User: The target is small ribosomal subunit protein uS8, from Bacteria candidate phyla: MMTNDIIGDMIARIRNSLRREVFYLELPSSNILEDIASILLKEGYLEKFETKGKHPKKILALHLKKDAIKGLERISKPSRRIYANLKNMPRVREGLGTAILSTSKGVLSDRMAKKEGVGGEVLFYLW

The starting antibody Fv, numbered sequentially along each chain, is: VH: EVKLQQSGAELARPGTSVKLSCKASGYTFTSHIMQWIKQRPGQGLEWIGAVLPFIGFTRFSQKFKGKATLTADKSSSTAYMQLSSLSSEDSAVYFCARGGSNDIFSFLIGMHYWGQGTSVTVSA VL: DIVMTQSQKFMSTSIGDRVSITCKASQNIYKYLAWYQQKPGQSPKLLIYSASKRNTGVPDRFIGSESGTDFTLTISNMQSEDLADYFCQQTNSFISAFGAGTKLELK

Predicted starting complex, target first:
Amino acid sequence: MMTNDIIGDMIARIRNSLRREVFYLELPSSNILEDIASILLKEGYLEKFETKGKHPKKILALHLKKDAIKGLERISKPSRRIYANLKNMPRVREGLGTAILSTSKGVLSDRMAKKEGVGGEVLFYLW
Amino acid sequence: EVKLQQSGAELARPGTSVKLSCKASGYTFTSHIMQWIKQRPGQGLEWIGAVLPFIGFTRFSQKFKGKATLTADKSSSTAYMQLSSLSSEDSAVYFCARGGSNDIFSFLIGMHYWGQGTSVTVSA
Amino acid sequence: DIVMTQSQKFMSTSIGDRVSITCKASQNIYKYLAWYQQKPGQSPKLLIYSASKRNTGVPDRFIGSESGTDFTLTISNMQSEDLADYFCQQTNSFISAFGAGTKLELK
């Protein structure tokens, strides 16, 4: 694939780990994936995450919390980017699910993006 | 009050297309996933697909990929389903439905609101 | 796609009986399972969501339960108005699925 869809790859790996009931995975690290991991931890979807090694072989290790992530859906893809602003962003209630966005203020959850007054690219939903 | 008003019965010839509508009222149309369901006479419910109107995001069951197209018109708060290449197997009642919670994750808790159904008859 | 199996197409029952309708998911769907009642000529009516929570206005005799990927709708004191078709639906994905349905009939 010519595109660098590292977010899609992470989502697929998380889905596979959950289906296999393996609550640990490693993947190549990047700034965007580390930012996503930070938000997932804040929102209660991870036990922890950590990085190992140094660029260009830096590894992102995700420790999944059992039964915390129940589903994920990739929304924006490199081949078709999807954006939302505050006006048309769907309401998301705590406890049902979380939208992850790339914004001018960095990677944020829908809750944090609303608080910061920004919209952005809707990367994926999880619940 | 949430209301889903579906278009009237359709009579169609094999090989043609039909476009069904579902007009939503009583809530913010763009904030909820709209789902579509097929039911042939005397048979069970088949999930067709869903659309999220604010971004045009769609997903379909494997059976209905290439058969159904889902769109949404935000200005009229109306969801549409087009069925193509009609055959007798497409003769059914078609429902639109929406979950009960006031957010995009309302699909997780089932369909609280249903349209009245639209009958499509494909005659030979 | 996740497959939902309702193995019993028909069930014969009597007024006052305890009736259990089963549904099995092809993979883990957690508690994201809904039950619907449908009477002839009507749209389906949501009975149970999140596997065990009754929708507003649903009588207490309708009880949803789960064990792993096996889900059960129990009617503890069957009434004449409960004669209908019953469907399960998995709701753990944007791509959803229904079971084939179970029709309750009088003996």

Expert: Every structure and outcome here is predicted, and none rests on a binding measurement.

User: Tighter or looser binding after heavy-chain S31F and F54A?

Expert: Much looser, by prediction. F54 lies against target A84, N88 and P90, while S31 only grazes P90. The candidate has no reliable placement, so its contacts are unknown. Removing one ring may leave a gap and adding another may crowd P90. The starting design remains the current lead.

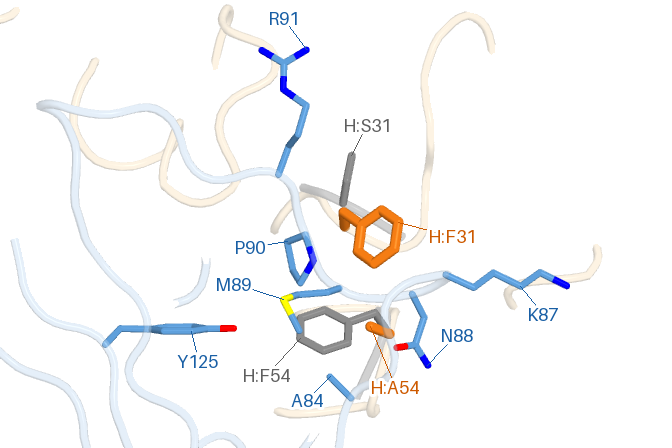
Heavy-chain S31F and F54A, overlaid on the earlier pose near target A84, N88 and P90, with old side chains gray, new ones orange and target residues blue. These views use one predicted model apiece and draw its polar contacts as dashes; the text follows the consensus of the predictions, so the two can differ.

User: With heavy-chain F105S and light-chain Y32L, how would the binder fare against the current lead?

Expert: Likely on par, so the lead stays. F105, in CDR-H3, covers target V92, L96, G97, T98, Y125 and W127, whereas serine reaches only L96. Y32 rests against target K70, and leucine merely brushes K70 and W127. Elsewhere, heavy-chain F54 leaves target A84 and light-chain N92 loses its backbone hydrogen bond to W127. New contacts from heavy-chain I104 to target V92 and heavy-chain F107 to target Y125 may compensate.

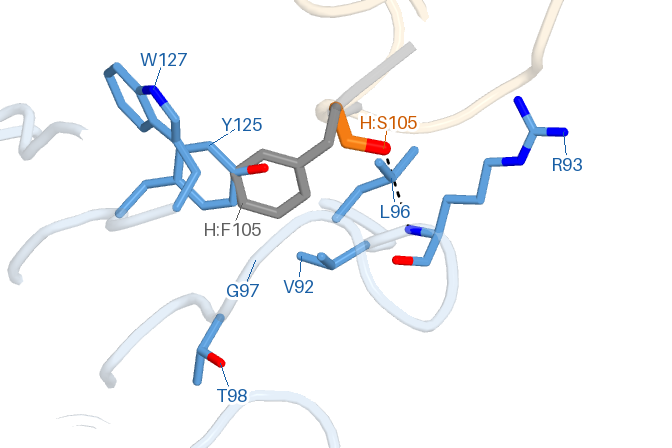
Heavy-chain F105S near target V92, L96, Y125 and W127.

User: What's the binding outcome of heavy-chain D103A and light-chain Y30D?

Expert: A large predicted reduction, with no trustworthy pose. In the lead, D103 lies along target R91, V92 and R93, and Y30 meets target D67 and K70. Alanine removes a negative charge near arginines, while the new aspartate puts one near D67. Either could be responsible.

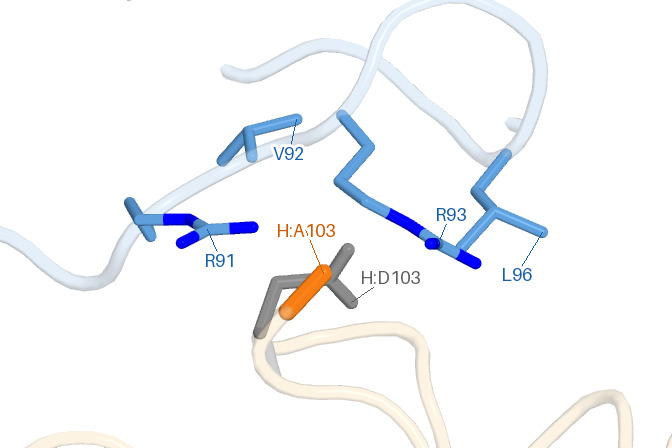
Heavy-chain D103A, overlaid on the earlier pose beside target R91, V92 and R93.

User: Are heavy-chain L52Y and light-chain F94Y favourable for binding?

Expert: No, the prediction is strongly unfavourable, and the complex is uncertain. L52 touches target Y125, and F94, in CDR-L3, sits against target E73, Y125 and W127. Both swaps add bulk and a hydroxyl around Y125, where there may be no room.

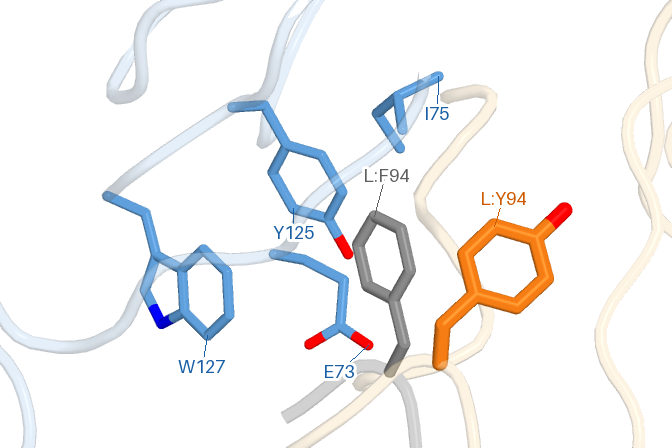
Light-chain F94Y near target E73, Y125 and W127.

User: What consequence do light-chain Y32S and F94R have?

Expert: Predicted binding becomes far weaker, without a dependable pose. The swaps remove the ring beside target K70 and the ring against Y125 and W127. Arginine could in principle pair with target E73, but nothing here suggests that makes up for the lost packing.

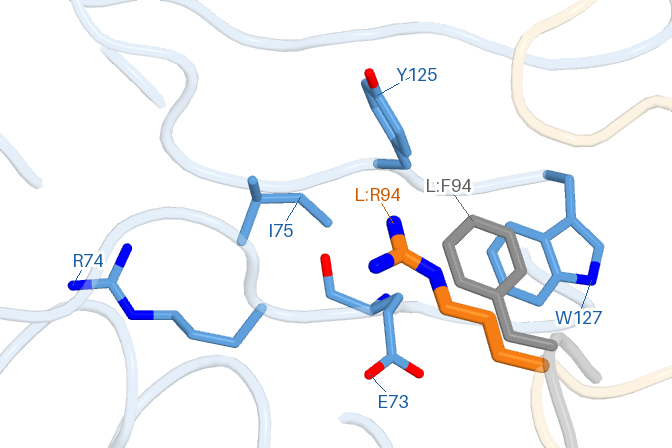
Light-chain F94R, overlaid on the earlier pose near target E73, Y125 and W127.

User: Heavy-chain L108R with light-chain F94R: good idea or bad?

Expert: Bad by prediction, as binding drops sharply and the placement is unresolved. Both original side chains contact target W127. Surrounding that tryptophan with charges probably replaces hydrophobic packing with a costly loss of hydration.

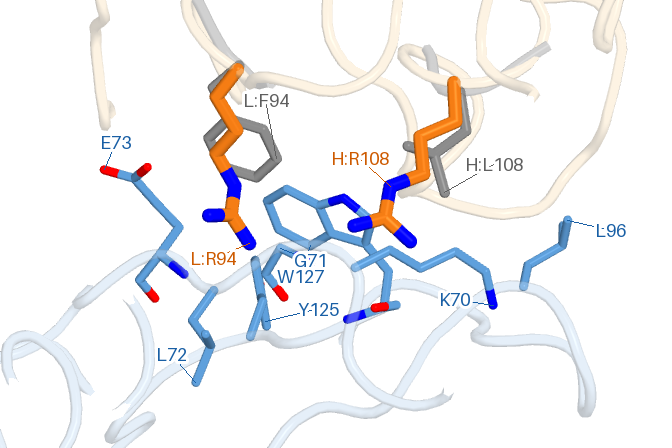
Heavy-chain L108R and light-chain F94R, overlaid on the earlier pose around target E73, Y125 and W127.

User: Tighter or looser after heavy-chain F105I and light-chain Y30D?

Expert: Far looser in the prediction, with no credible pose. Branched isoleucine might fit poorly where F105 meets target V92, Y125 and W127, yet even serine is tolerated there in an earlier candidate. Suspicion falls more on Y30D, near target D67, which now appears in two steep declines, though never alone.

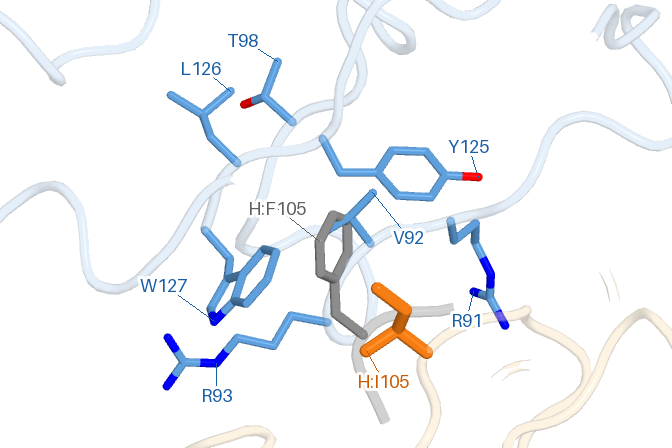
Heavy-chain F105I near target V92, T98, Y125 and W127.

User: How would a binder carrying heavy-chain F105M and I109L fare?

Expert: Likely better, and it becomes the current lead with both swaps. Methionine keeps the ring's contacts with target V92, L96, G97, Y125 and W127, giving up T98. I109 has no consistent contact, whereas leucine reaches target L96. Light-chain N92 loses its backbone hydrogen bond to target W127. A flexible side chain and broader coverage of this hydrophobic patch may outweigh that, but the credit cannot be divided.

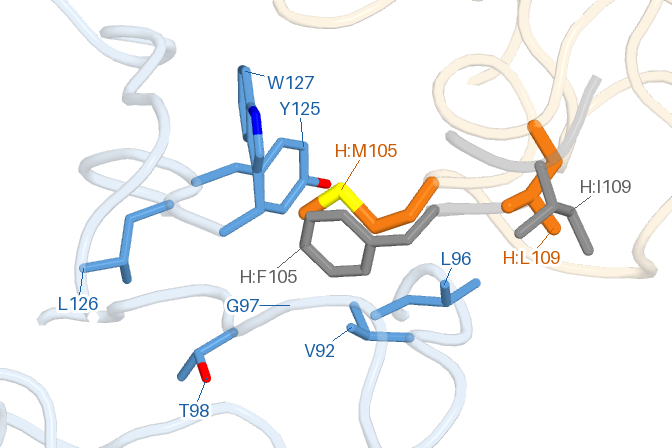
Heavy-chain F105M and I109L near target V92, L96, Y125 and W127.

User: What's the outcome of heavy-chain F107Y and light-chain N92A?

Expert: A steep predicted reduction from the new lead, leaving the pose in doubt. F107 leans on target W127, and N92 hydrogen-bonds to both W127 and the backbone of target K70. Alanine's side chain cannot make those bonds, and tyrosine adds a hydroxyl that may lack a partner.

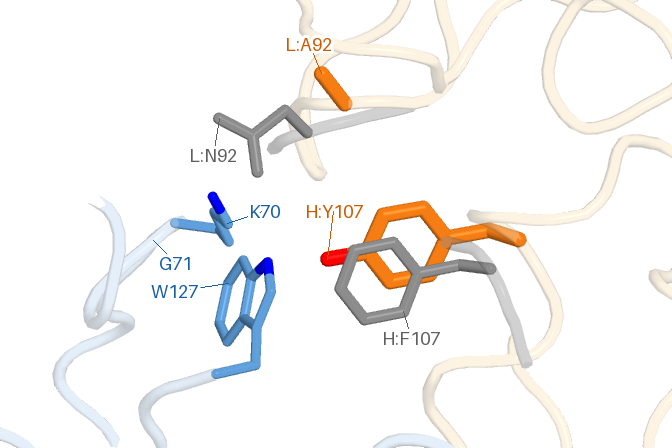
Heavy-chain F107Y and light-chain N92A near target K70, G71 and W127.

User: Are heavy-chain L108I and light-chain F94L favourable?

Expert: No, they are predicted to be very unfavourable, and no convincing complex emerges. In the lead, L108 touches target W127, and F94 touches E73 and W127. Both replacements are still hydrophobic, which suggests that shape matters around this tryptophan as well.

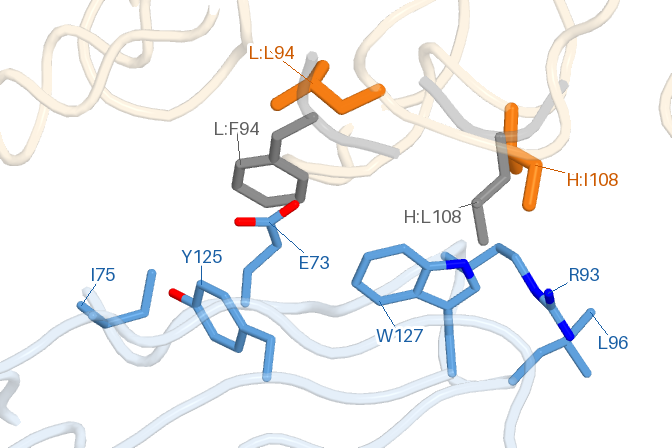
Heavy-chain L108I and light-chain F94L near target E73, L96 and W127.

User: What do heavy-chain R59H and L109R do to binding?

Expert: Computed binding becomes much weaker. R59, in CDR-H2, forms a salt bridge with target E73 and a hydrogen bond to the R74 backbone, despite the like charge of K77 nearby. Histidine still touches and hydrogen-bonds to E73, but loses the salt bridge and the backbone bond. Arginine at 109 only skims target L96, where leucine makes firm contact. Both losses plausibly contribute.

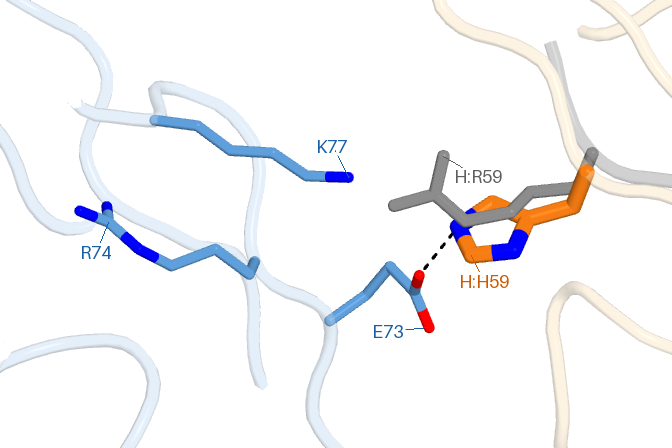
Heavy-chain R59H beside target E73, R74 and K77.

User: Heavy-chain G56N with M105L: good idea or bad?

Expert: Good, as predicted affinity rises, and both swaps enter the current lead. G56 has no lasting contact, and asparagine just brushes target R80. Leucine at 105 meets the same target residues as methionine, while heavy-chain L108 gains contact with target L96. The less flexible leucine may settle the loop against this patch, although neither swap is tested alone.

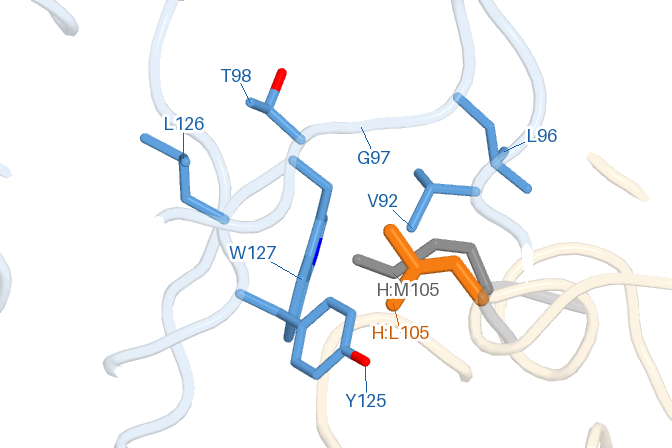
Heavy-chain M105L near target V92, L96, G97, Y125 and W127.

User: Tighter or looser after heavy-chain F54S and L109I?

Expert: Looser, according to the prediction, so the lead stands. Serine stays against target N88 and hydrogen-bonds to its backbone, but gives up the ring's contacts with A84 and P90. Returning to isoleucine at 109 loses target L96. The new bond, and some added contact between heavy-chain R59 and target E73, apparently do not repay the lost hydrophobic packing.

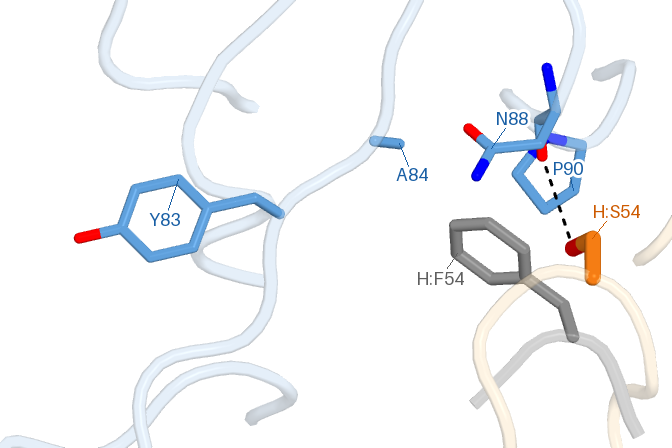
Heavy-chain F54S near target A84, N88 and P90.

User: How would the binder fare with heavy-chain S31F and light-chain F94K?

Expert: Likely far worse, and its placement is unreliable. Phenylalanine again replaces a small residue at the edge of target P90, while lysine replaces the ring against target E73 and W127. Every candidate that changes F94 falls sharply, which suggests the ring matters, but each carries a second swap too.

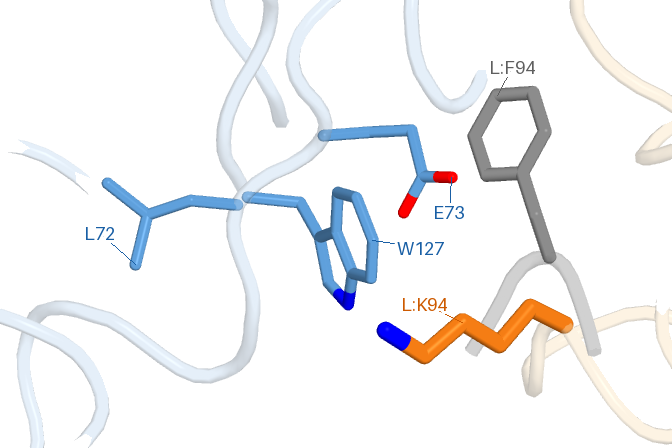
Light-chain F94K near target L72, E73 and W127.

User: What's the outcome of heavy-chain I55D and D103E?

Expert: A large predicted reduction, with no well-defined pose. I55 rests on target I82 and hydrogen-bonds through its backbone to R80, so aspartate would put a charge against a hydrophobic side chain. Glutamate keeps the charge of D103, but its extra length may fit poorly along target R91, V92 and R93. The lead is unchanged.

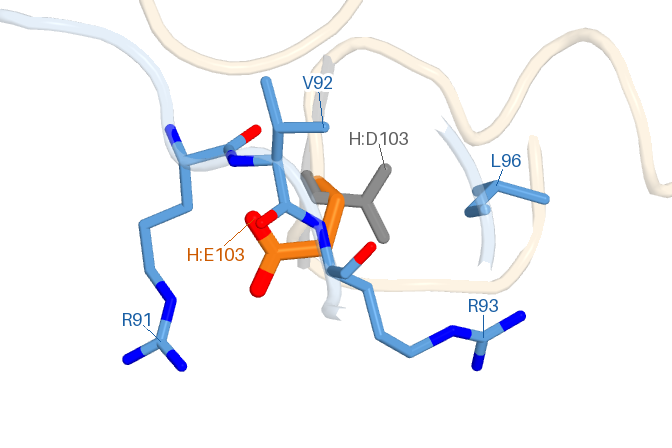
Heavy-chain D103E, overlaid on the earlier pose beside target R91, V92 and R93.

User: Which design is best overall?

Expert: The current lead, which differs from the start by heavy-chain G56N, F105L and I109L. It is predicted to bind far better than the start, with moderate confidence in its interface. Its sequence is: VH: EVKLQQSGAELARPGTSVKLSCKASGYTFTSHIMQWIKQRPGQGLEWIGAVLPFINFTRFSQKFKGKATLTADKSSSTAYMQLSSLSSEDSAVYFCARGGSNDILSFLLGMHYWGQGTSVTVSA VL: DIVMTQSQKFMSTSIGDRVSITCKASQNIYKYLAWYQQKPGQSPKLLIYSASKRNTGVPDRFIGSESGTDFTLTISNMQSEDLADYFCQQTNSFISAFGAGTKLELK

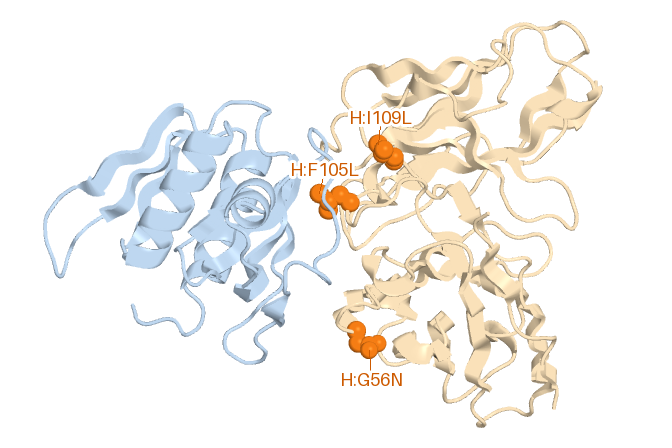
The final complex, with the target pale blue, the binder pale orange and side chains that differ from the start as orange spheres.

User: What does this target want from a binder?

Expert: The predictions favour hydrophobic coverage of target V92, L96, G97, Y125 and W127. Leucines at heavy-chain 105, 108 and 109 supply it, with heavy-chain I104 and F107 alongside, although 105 accepts some variety. Target W127 also appears to want light-chain F94, and a polar partner in light-chain N92.

Around that patch, the favoured design keeps heavy-chain F54 against target A84 and P90, I55 against I82, F57 against I75, R59 paired with E73, and D103 beside R91 and R93. Light-chain Y30 and Y32 flank target K70.

The predictions argue against charges at hydrophobic contacts, an acid near target D67, bulk at heavy-chain 31, and even conservative swaps at light-chain 94. Because all swaps come in pairs, these preferences remain inferences.